The target was the ribonuclease P protein component from Coriobacteriia.

Target sequence: MQTIKSHQDFERVFTQGKRLNHPLIRMVICDCVSEGDPARVAFAAAKRLGNAVVRNRSKRVLREAARSCQLPIEGREIILFATPRTRSASPEEMREALQTLLRRARVAAPSARS

Starting antibody Fv, numbered sequentially along each chain: VH: QVQLQESGAEVMKPGASVKISCKATGYTFTDYKIEWMKQRPGGGLEYIGEIDPKDGFTYYNEKFKGKATFTADTSSNTAYMQLSSLTSEDSAVYYCARFINIIDYWGQGTTLTVSS VL: DIELTQSPATLSVTPGDSVSLSCRASQSVRIGVHWYQQKSHEPPRLLIKYAKTLESGIPSRFSGSGSGTDFTLSINSVETEDFGMYFCGQDWDYPITFGGGTKLEIK

Co-folded model of the target and the binder:
């Protein structure tokens, strides 16, 4: 899974993307603008969510949800933000949350793995 | 041209309910969330919450849960906020605003006065 | 909730003066701070987005800077139309929050 690695790329997606909320995940989604740009994803947890252990657990939960929904999505850059409820949500709840957000963003459902 | 037109000023008695409307023109209503804010005399702005008109998803600031209720009517491109059990603390100007990744356009505001 | 503290509360100046308004967040909001102007009896108007980007149609005498917790709105050579209230707001984390405002008034 390719990730957004530079500070500048993260901020570009954050400032230009569409933002969608769910109780378990907040999502920012942006079209890739250049030919050959890789589809990428980033995971964020704000400091108010807790100490480093809590934040790292929340990011791990987000990564698992992204994997189960086959992120990254071609042509898209996505940031997933944890909420206070992220770290204690079940894998199935997280998968369903992300699927809902992708549908609300008008992105084709990514769950069709053969 | 983007415009958010709110309903007119309201004078209400304590205990009543009021429904404020916010009609959107000049853009695709379902592509943007609608944010609601409260501004009391003295100027401070408070965020009440938001609605996504595409599917009716709502988020409420915990401070306003039970006080405010959001709906949206995509056939008329209008968002609504209902305020219940009014008290004098609800006297304020209420704004709707458009959001996709920032609050970029605000309605003109609806003045609500709650008095006996 | 992330608190935004604006200072000063009031700034009295003569047209032609240059001023800076401060906004401090209780925890990092990265660049997720925006500046709004509100004149008497009007809704807020967006001036600066994402700490430093000037909104279309806003005069270049306005500028913004900062990241993380400390943000500044600067007005170079204040004009009479600039008097009013200035708010910062953050949308990095929910709920969205606003500062208490700085009143820019004529001396």
């Amino acid at each position: 899974m390719q990730t957004i690695k530079s500070h500048q790329d993260f901020e570009r997606v954050f400032t230009q993307g569409k933002r969608l909320n769910h109780p378990l995940i907040r999502m920012v989604i942006c079209d890739c603008v250049s030919e050959g740009d890789p589809a990428r994803v980033a995971f964020a947890a704000a400091k108010r969510l807790g100490n480093a252990v809590v934040r790292n657990r929340s990011k791990r939960v987000l990564r698992e949800a992204a994997r189960s929904c086959q992120l990254p999505i071609e042509g898209r850059e996505i940031i997933l933000f944890a909420t206070p409820r992220t770290r204690s949500a079940s894998p199935e709840e997280m998968r369903e949350a992300l699927q809902t957000l992708l549908r609300r963003a008008r992105v084709a459902a990514p769950s069709a793995r053969s | 041209q983007v415009q958010l037109q709110e309903s007119g000023a309201e004078v209400m008695k304590p205990g009543a309910s009021v429904k404020i409307s916010c009609k959107a023109t000049g853009y695709t209503f379902t592509d943007y969330k609608i944010e609601w804010m409260k501004q009391r005399p003295g100027g401070g702005l408070e965020y009440i919450g938001e609605i996504d008109p595409k599917d009716g998803f709502t988020y409420y600031n915990e401070k306003f849960k039970g006080k405010a209720t959001f709906t949206a009517d995509t056939s008329s491109n209008t968002a609504y906020m209902q305020l219940s059990s009014l008290t004098s603390e609800d006297s304020a100007v209420y704004y709707c605003a458009r959001f996709i990744n920032i609050i970029d356009y605000w309605g003109q505001g609806t003045t609500l006065t709650v008095s006996s | 909730d992330i608190e935004l503290t604006q200072s000063p509360a009031t700034l009295s100046v003569t047209p032609g003066d240059s001023v800076s308004l401060s906004c401090r967040a209780s925890q990092s909001v990265r660049i997720g701070v925006h500046w709004y102007q509100q004149k008497s009896h009007e809704p807020p108007r967006l001036l600066i987005k994402y700490a430093k980007t000037l909104e279309s149609g806003i005069p270049s005498r306005f500028s913004g800077s900062g990241s993380g917790t400390d943000f500044t709105l600067s007005i170079n050579s204040v004009e009479t139309e600039d008097f009013g209230m200035y708010f910062c707001g953050q949308d990095w984390d929910y709920p969205i929050t606003f500062g208490g405002g700085t009143k820019l008034e004529i001396k």

All structures and changes in binding described here were computed, not measured.

Round 1 set heavy-chain Phe57Asn + light-chain Tyr50Gln against the starting design, and predicted binding was far weaker. Phe57 had rested against target Asn21, His22, Pro23 and Arg104, while Tyr50 had covered target Phe14 and Thr15 and hydrogen-bonded to Arg19. The variant could not be placed reliably. Losing aromatic surface was a plausible cause, but the two effects could not be separated.

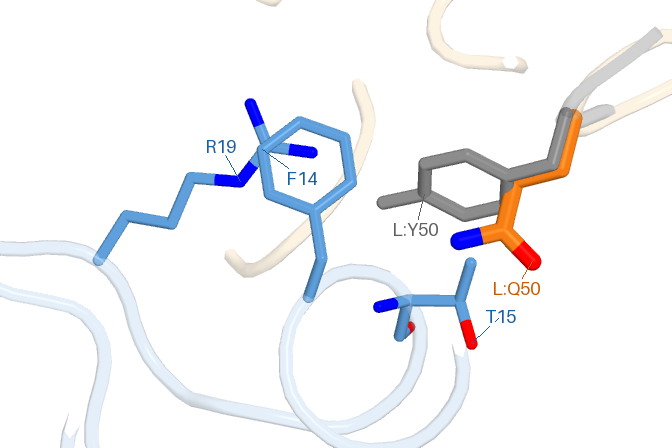
Light-chain Tyr50Gln overlaid on the earlier pose near target Phe14, Thr15 and Arg19, with the old side chain gray, the new orange and the target blue. Each close-up shows one of several predicted models, with close polar atoms joined by dashes; a bond that most other predictions lack is treated as absent in the text.

In round 2, heavy-chain Asn101Asp + light-chain Tyr50Phe left predicted affinity greatly diminished. Asn101 had hydrogen-bonded to the target backbone at Thr15 and Gly17. No dependable pose emerged, but chemistry suggested an explanation: aspartate lacks asparagine's hydrogen-bond donor, and phenylalanine lacks a hydroxyl to offer target Arg19.

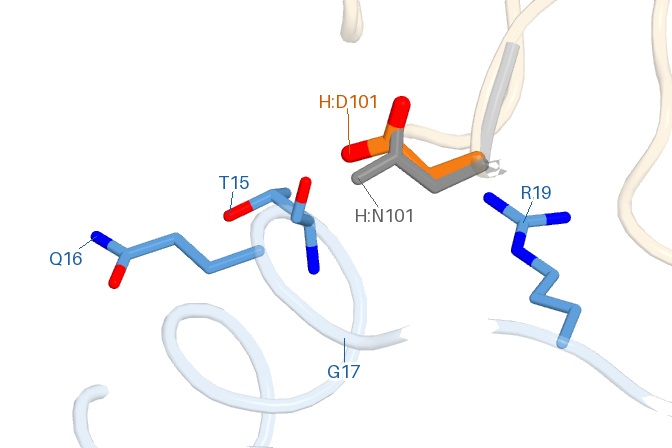
Heavy-chain Asn101Asp overlaid on the earlier pose near target Thr15, Gly17 and Arg19.

Round 3, heavy-chain Asn101Asp + light-chain Gln27Glu, was highly unfavorable for modelled binding. Gln27 had lain against target Arg48 and hydrogen-bonded to its backbone. Again the pose was uncertain. Suspicion fell on the recurring Asn101Asp, although both substitutions replaced an amide donor with an acid.

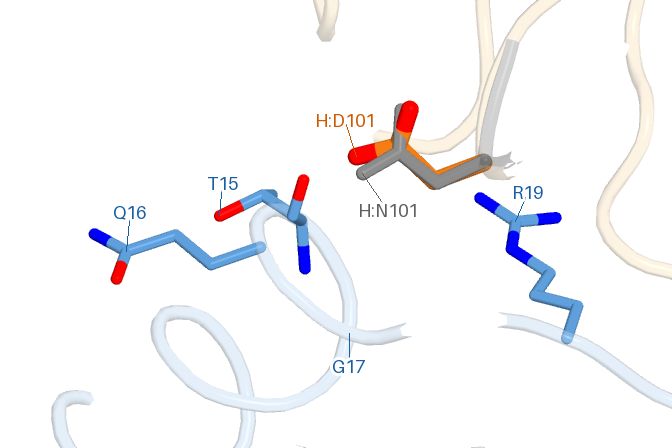
Heavy-chain Asn101Asp superimposed on the earlier pose beside target Thr15, Gln16, Gly17 and Arg19.

For round 4, heavy-chain Lys54Glu + light-chain Arg30Met, the computed verdict was beneficial. Lys54 had sat near the like-charged target Arg106, whereas glutamate formed a salt bridge with it. Met30 gave up arginine's hydrogen bond to target His7 but nestled against His7, Phe10, Glu11 and Phe14. Either charge matching or broader packing could have helped, and this variant became the current lead.

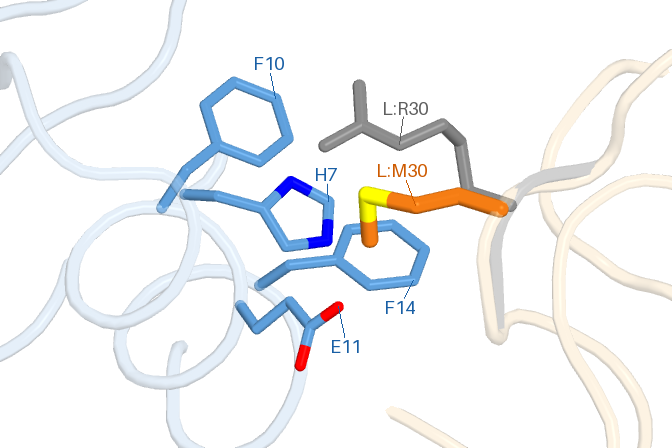
Light-chain Arg30Met beside target His7, Phe10, Glu11 and Phe14.

The heavy-chain Asp52Glu substitution in round 5 was about neutral for predicted binding. The longer acid kept the salt bridge to target Arg104, added packing there and reached the backbone of target Asn21. These additions brought no evident benefit, and the current lead stood.

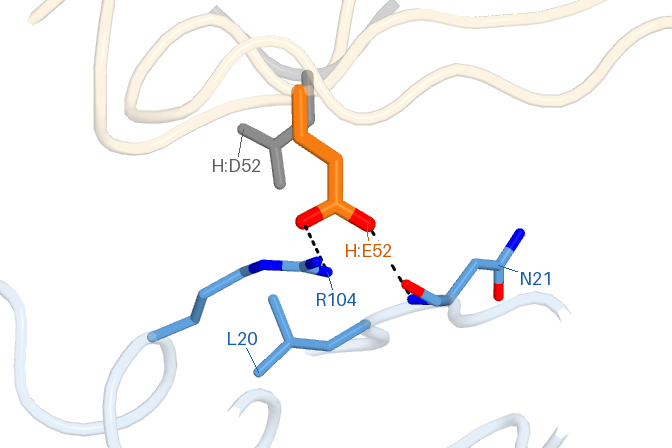
Heavy-chain Asp52Glu beside target Leu20, Asn21 and Arg104.

Round 6 compared heavy-chain Asp55Ser + heavy-chain Phe57Tyr + light-chain Trp92Phe with the current lead, and modelled binding was weaker. Target Arg104 lost its salt bridges to heavy-chain positions 55 and 52. Tyr57 lacked the contact with target Pro23, and Phe92 that with target Phe10. Lost charge pairing was a likely contributor, though no substitution was isolated.

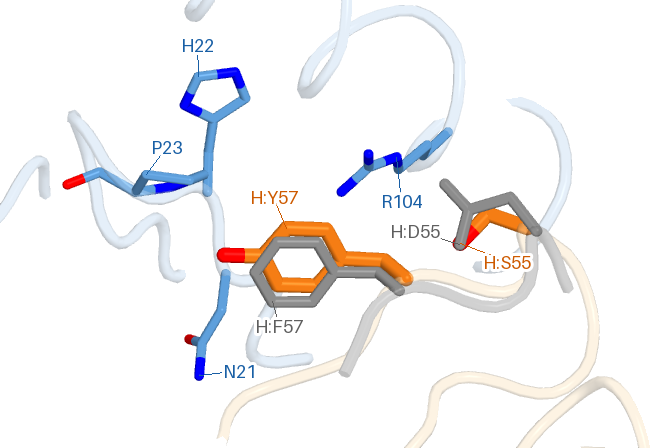
Heavy-chain Phe57Tyr + Asp55Ser beside target Asn21, His22, Pro23 and Arg104.

With heavy-chain Asp52Glu + heavy-chain Asn101Ser + light-chain Gly32Ser in round 7, predicted affinity fell. Ser101 lost the hydrogen bonds to the backbone of target Thr15 and Gly17, while Ser32 only grazed target Phe14 and Arg19. Since Asp52Glu alone had been neutral, those missing bonds offered the simplest explanation.

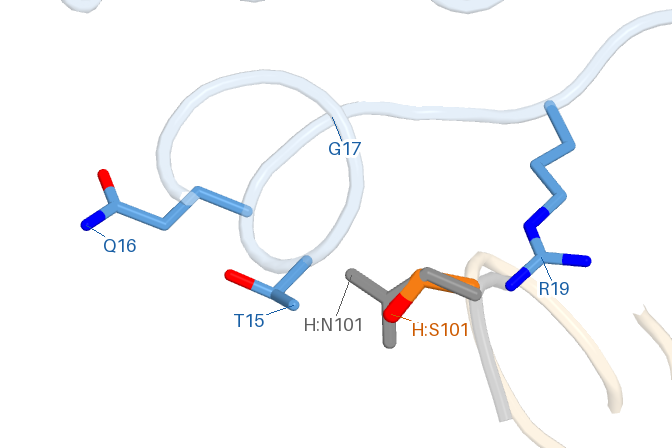
Heavy-chain Asn101Ser beside target Thr15, Gly17 and Arg19.

Round 8, heavy-chain Asp55Glu + light-chain Trp92Phe + light-chain Tyr94Phe, was unfavorable for computed binding. Glu55 paired with target Arg103 instead of Arg104, Phe92 no longer reached target Phe10, and Phe94 lost a hydrogen bond to target Asn21. New bonds from the light-chain backbone to target Arg26 and Arg48 apparently did not compensate.

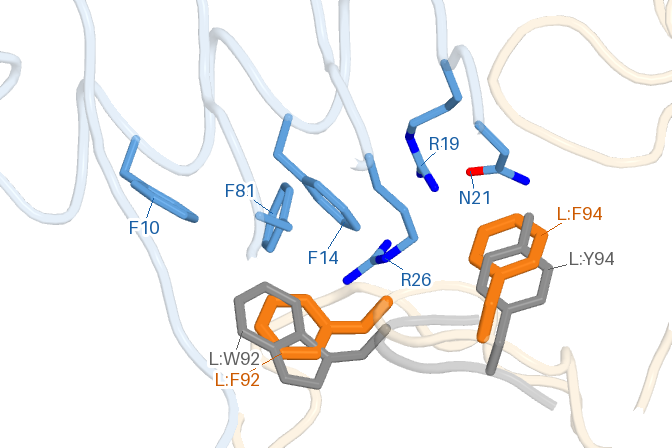
Light-chain Trp92Phe + Tyr94Phe beside target Phe10, Phe14, Asn21, Arg26 and Phe81.

Round 9 assessed heavy-chain Ile100Trp, and the prediction was beneficial. This CDR-H3 position kept its backbone hydrogen bond to target Arg19, while the larger ring covered target Gly17 as well as Lys18. The backbone of heavy-chain Asp31 also gained a hydrogen bond to that lysine. These gains seemed to outweigh the lost salt bridge between heavy-chain Asp52 and target Arg104, and Trp100 was carried forward.

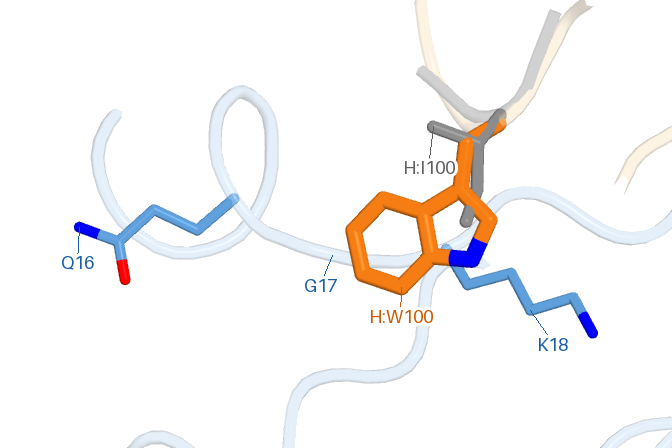
Heavy-chain Ile100Trp beside target Gln16, Gly17 and Lys18.

In round 10, heavy-chain Lys33Val + heavy-chain Ile102Val + light-chain Trp92Phe helped predicted binding. Before and after, position 33 only brushed the target and position 102 made no lasting contact. Phe92 kept target Phe14 and Phe81 but lost Phe10. Elsewhere, heavy-chain Asp52 regained its salt bridge to target Arg104 and light-chain Ile31 reached target Phe14, while the backbone of heavy-chain Asn101 lost its bond to target Arg19. Removing a lysine near a basic surface may have helped, but credit could not be assigned. All three substitutions entered the current lead.

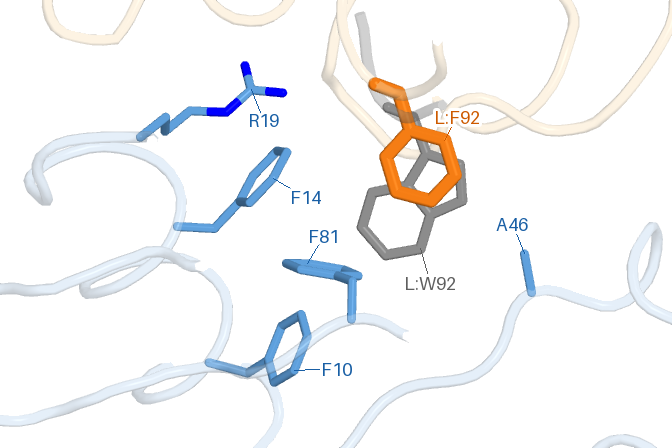
Light-chain Trp92Phe beside target Phe10, Phe14 and Phe81.

Round 11 set heavy-chain Asp55Asn against the current lead, and expected binding was far weaker. The neutral amide lost the salt bridge and nearly all contact with target Arg104. The pose shifted, separating heavy-chain Phe57 from target Pro23 and breaking the bond from heavy-chain Asn101 to target Gly17, though other contacts formed. Because the two side chains are similar in size, charge was probably what mattered.

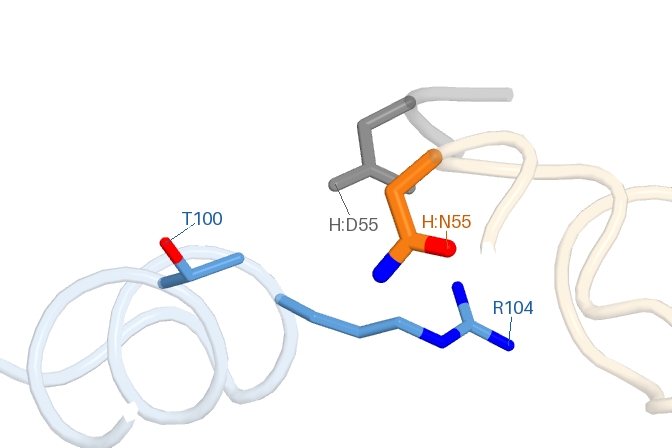
Heavy-chain Asp55Asn beside target Thr100 and Arg104.

With heavy-chain Glu54Gln in round 12, predicted affinity was roughly retained. Glutamine still leaned on target Arg104 but made no salt bridge to Arg106. That bridge therefore seemed dispensable, suggesting that any benefit here in round 4 came from removing lysine. The current lead kept Glu54.

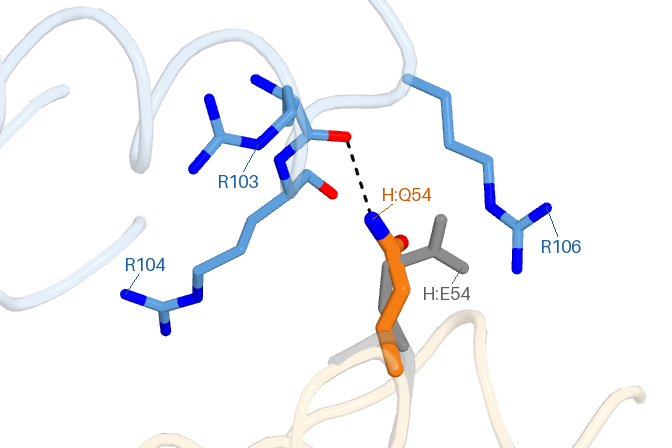
Heavy-chain Glu54Gln beside target Arg103, Arg104 and Arg106.

Round 13, heavy-chain Asp52Lys, was strongly unfavorable for modelled binding. The salt bridge to target Arg104 disappeared, and the new positive charge lay near target Lys18, which lost its bond to heavy-chain Asp31. Since round 9 had tolerated losing the same bridge, repulsion probably added to the cost.

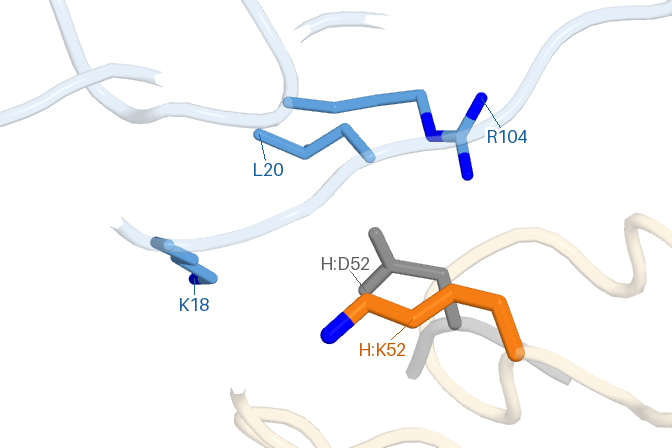
Heavy-chain Asp52Lys beside target Lys18, Leu20 and Arg104.

For round 14, light-chain Gln27Thr + Ile31Thr + Phe92Tyr, the computed verdict was severely detrimental. Thr27 lost the packing against target Arg48, and Thr31 merely skimmed target Glu11, Phe14 and Thr15, which isoleucine had covered. Tyr92 still met target Phe14 and Phe81. Reduced packing was a reasonable explanation, although a cost from tyrosine's hydroxyl could not be excluded.

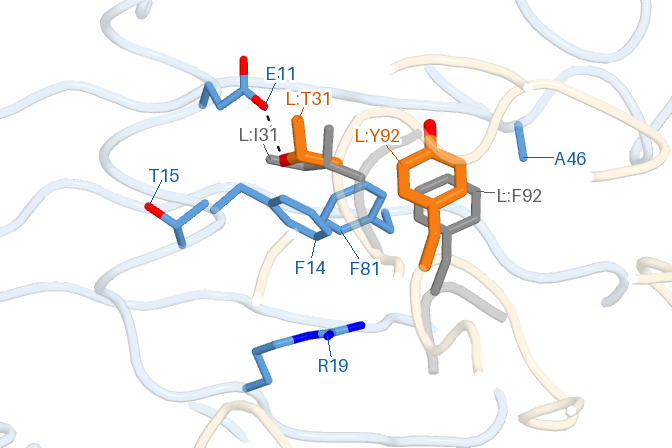
Light-chain Phe92Tyr + Ile31Thr beside target Glu11, Phe14, Thr15 and Phe81.

In round 15, heavy-chain Glu54Lys + Trp100Ile badly hurt predicted binding. Lys54 replaced the salt bridge with a positive charge near target Lys18 and Arg106, and Ile100 gave up contact with target Gly17. Both repulsion and lost packing may have contributed.

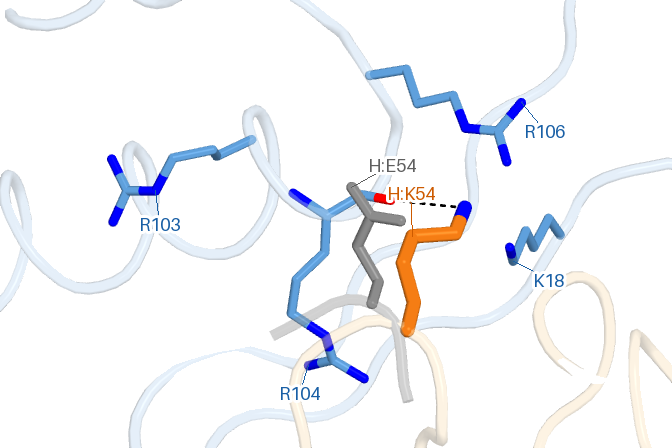
Heavy-chain Glu54Lys beside target Lys18, Arg104 and Arg106.

Round 16 compared heavy-chain Trp100Ile alone with the current lead, and computed binding was far weaker. Tryptophan had covered target Gly17 and Lys18, and without it no reliable pose was found. This supported round 9, although the contacts did not explain why other Ile100 designs had held a pose.

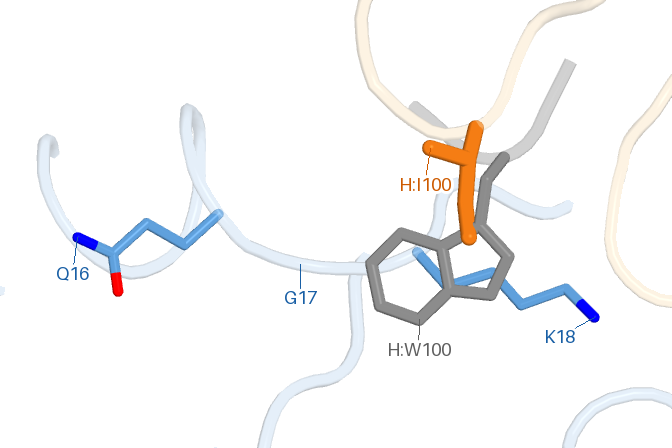
Heavy-chain Trp100Ile beside target Gln16, Gly17 and Lys18.

The best design overall came from round 10 and was predicted to bind far better than the start, with a confidently modelled interface. It carried heavy-chain Lys33Val + Lys54Glu + Ile100Trp + Ile102Val and light-chain Arg30Met + Trp92Phe.

Final sequence: VH: QVQLQESGAEVMKPGASVKISCKATGYTFTDYVIEWMKQRPGGGLEYIGEIDPEDGFTYYNEKFKGKATFTADTSSNTAYMQLSSLTSEDSAVYYCARFWNVIDYWGQGTTLTVSS VL: DIELTQSPATLSVTPGDSVSLSCRASQSVMIGVHWYQQKSHEPPRLLIKYAKTLESGIPSRFSGSGSGTDFTLSINSVETEDFGMYFCGQDFDYPITFGGGTKLEIK

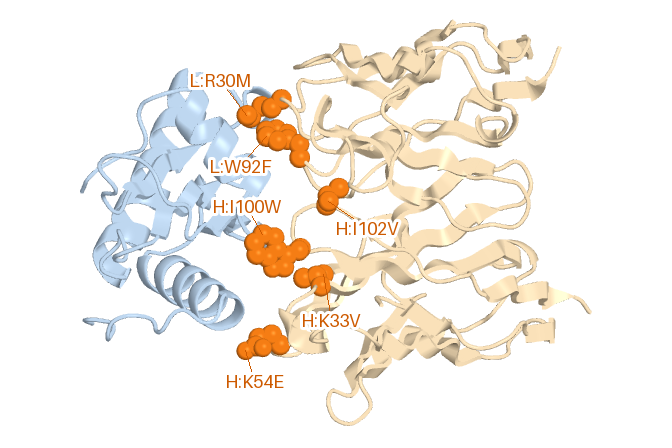
The final complex, with the target pale blue, the binder pale orange and side chains that differ from the start as orange spheres.

The predictions favored an acidic CDR-H2 facing target Arg104 and Arg106: aspartate at heavy-chain 55, either acid at 52, and glutamate or glutamine at 54. Along target Thr15 to Arg19, they favored tryptophan at heavy-chain 100 and, less certainly, asparagine's donor at 101. Around target Phe10, Phe14 and Phe81, the preferred design offered nonpolar light-chain Met30, Ile31 and Phe92. It also retained aromatic heavy-chain Phe57 and light-chain Tyr50 and Tyr94, though all these nonpolar and aromatic positions were varied only in combinations. Light-chain Asp91 and Asp93, never varied, paired with target Arg19, Arg26 and Arg48. The predictions argued against placing lysine near the target's basic residues, neutralizing heavy-chain Asp55, or shrinking heavy-chain Trp100 to isoleucine.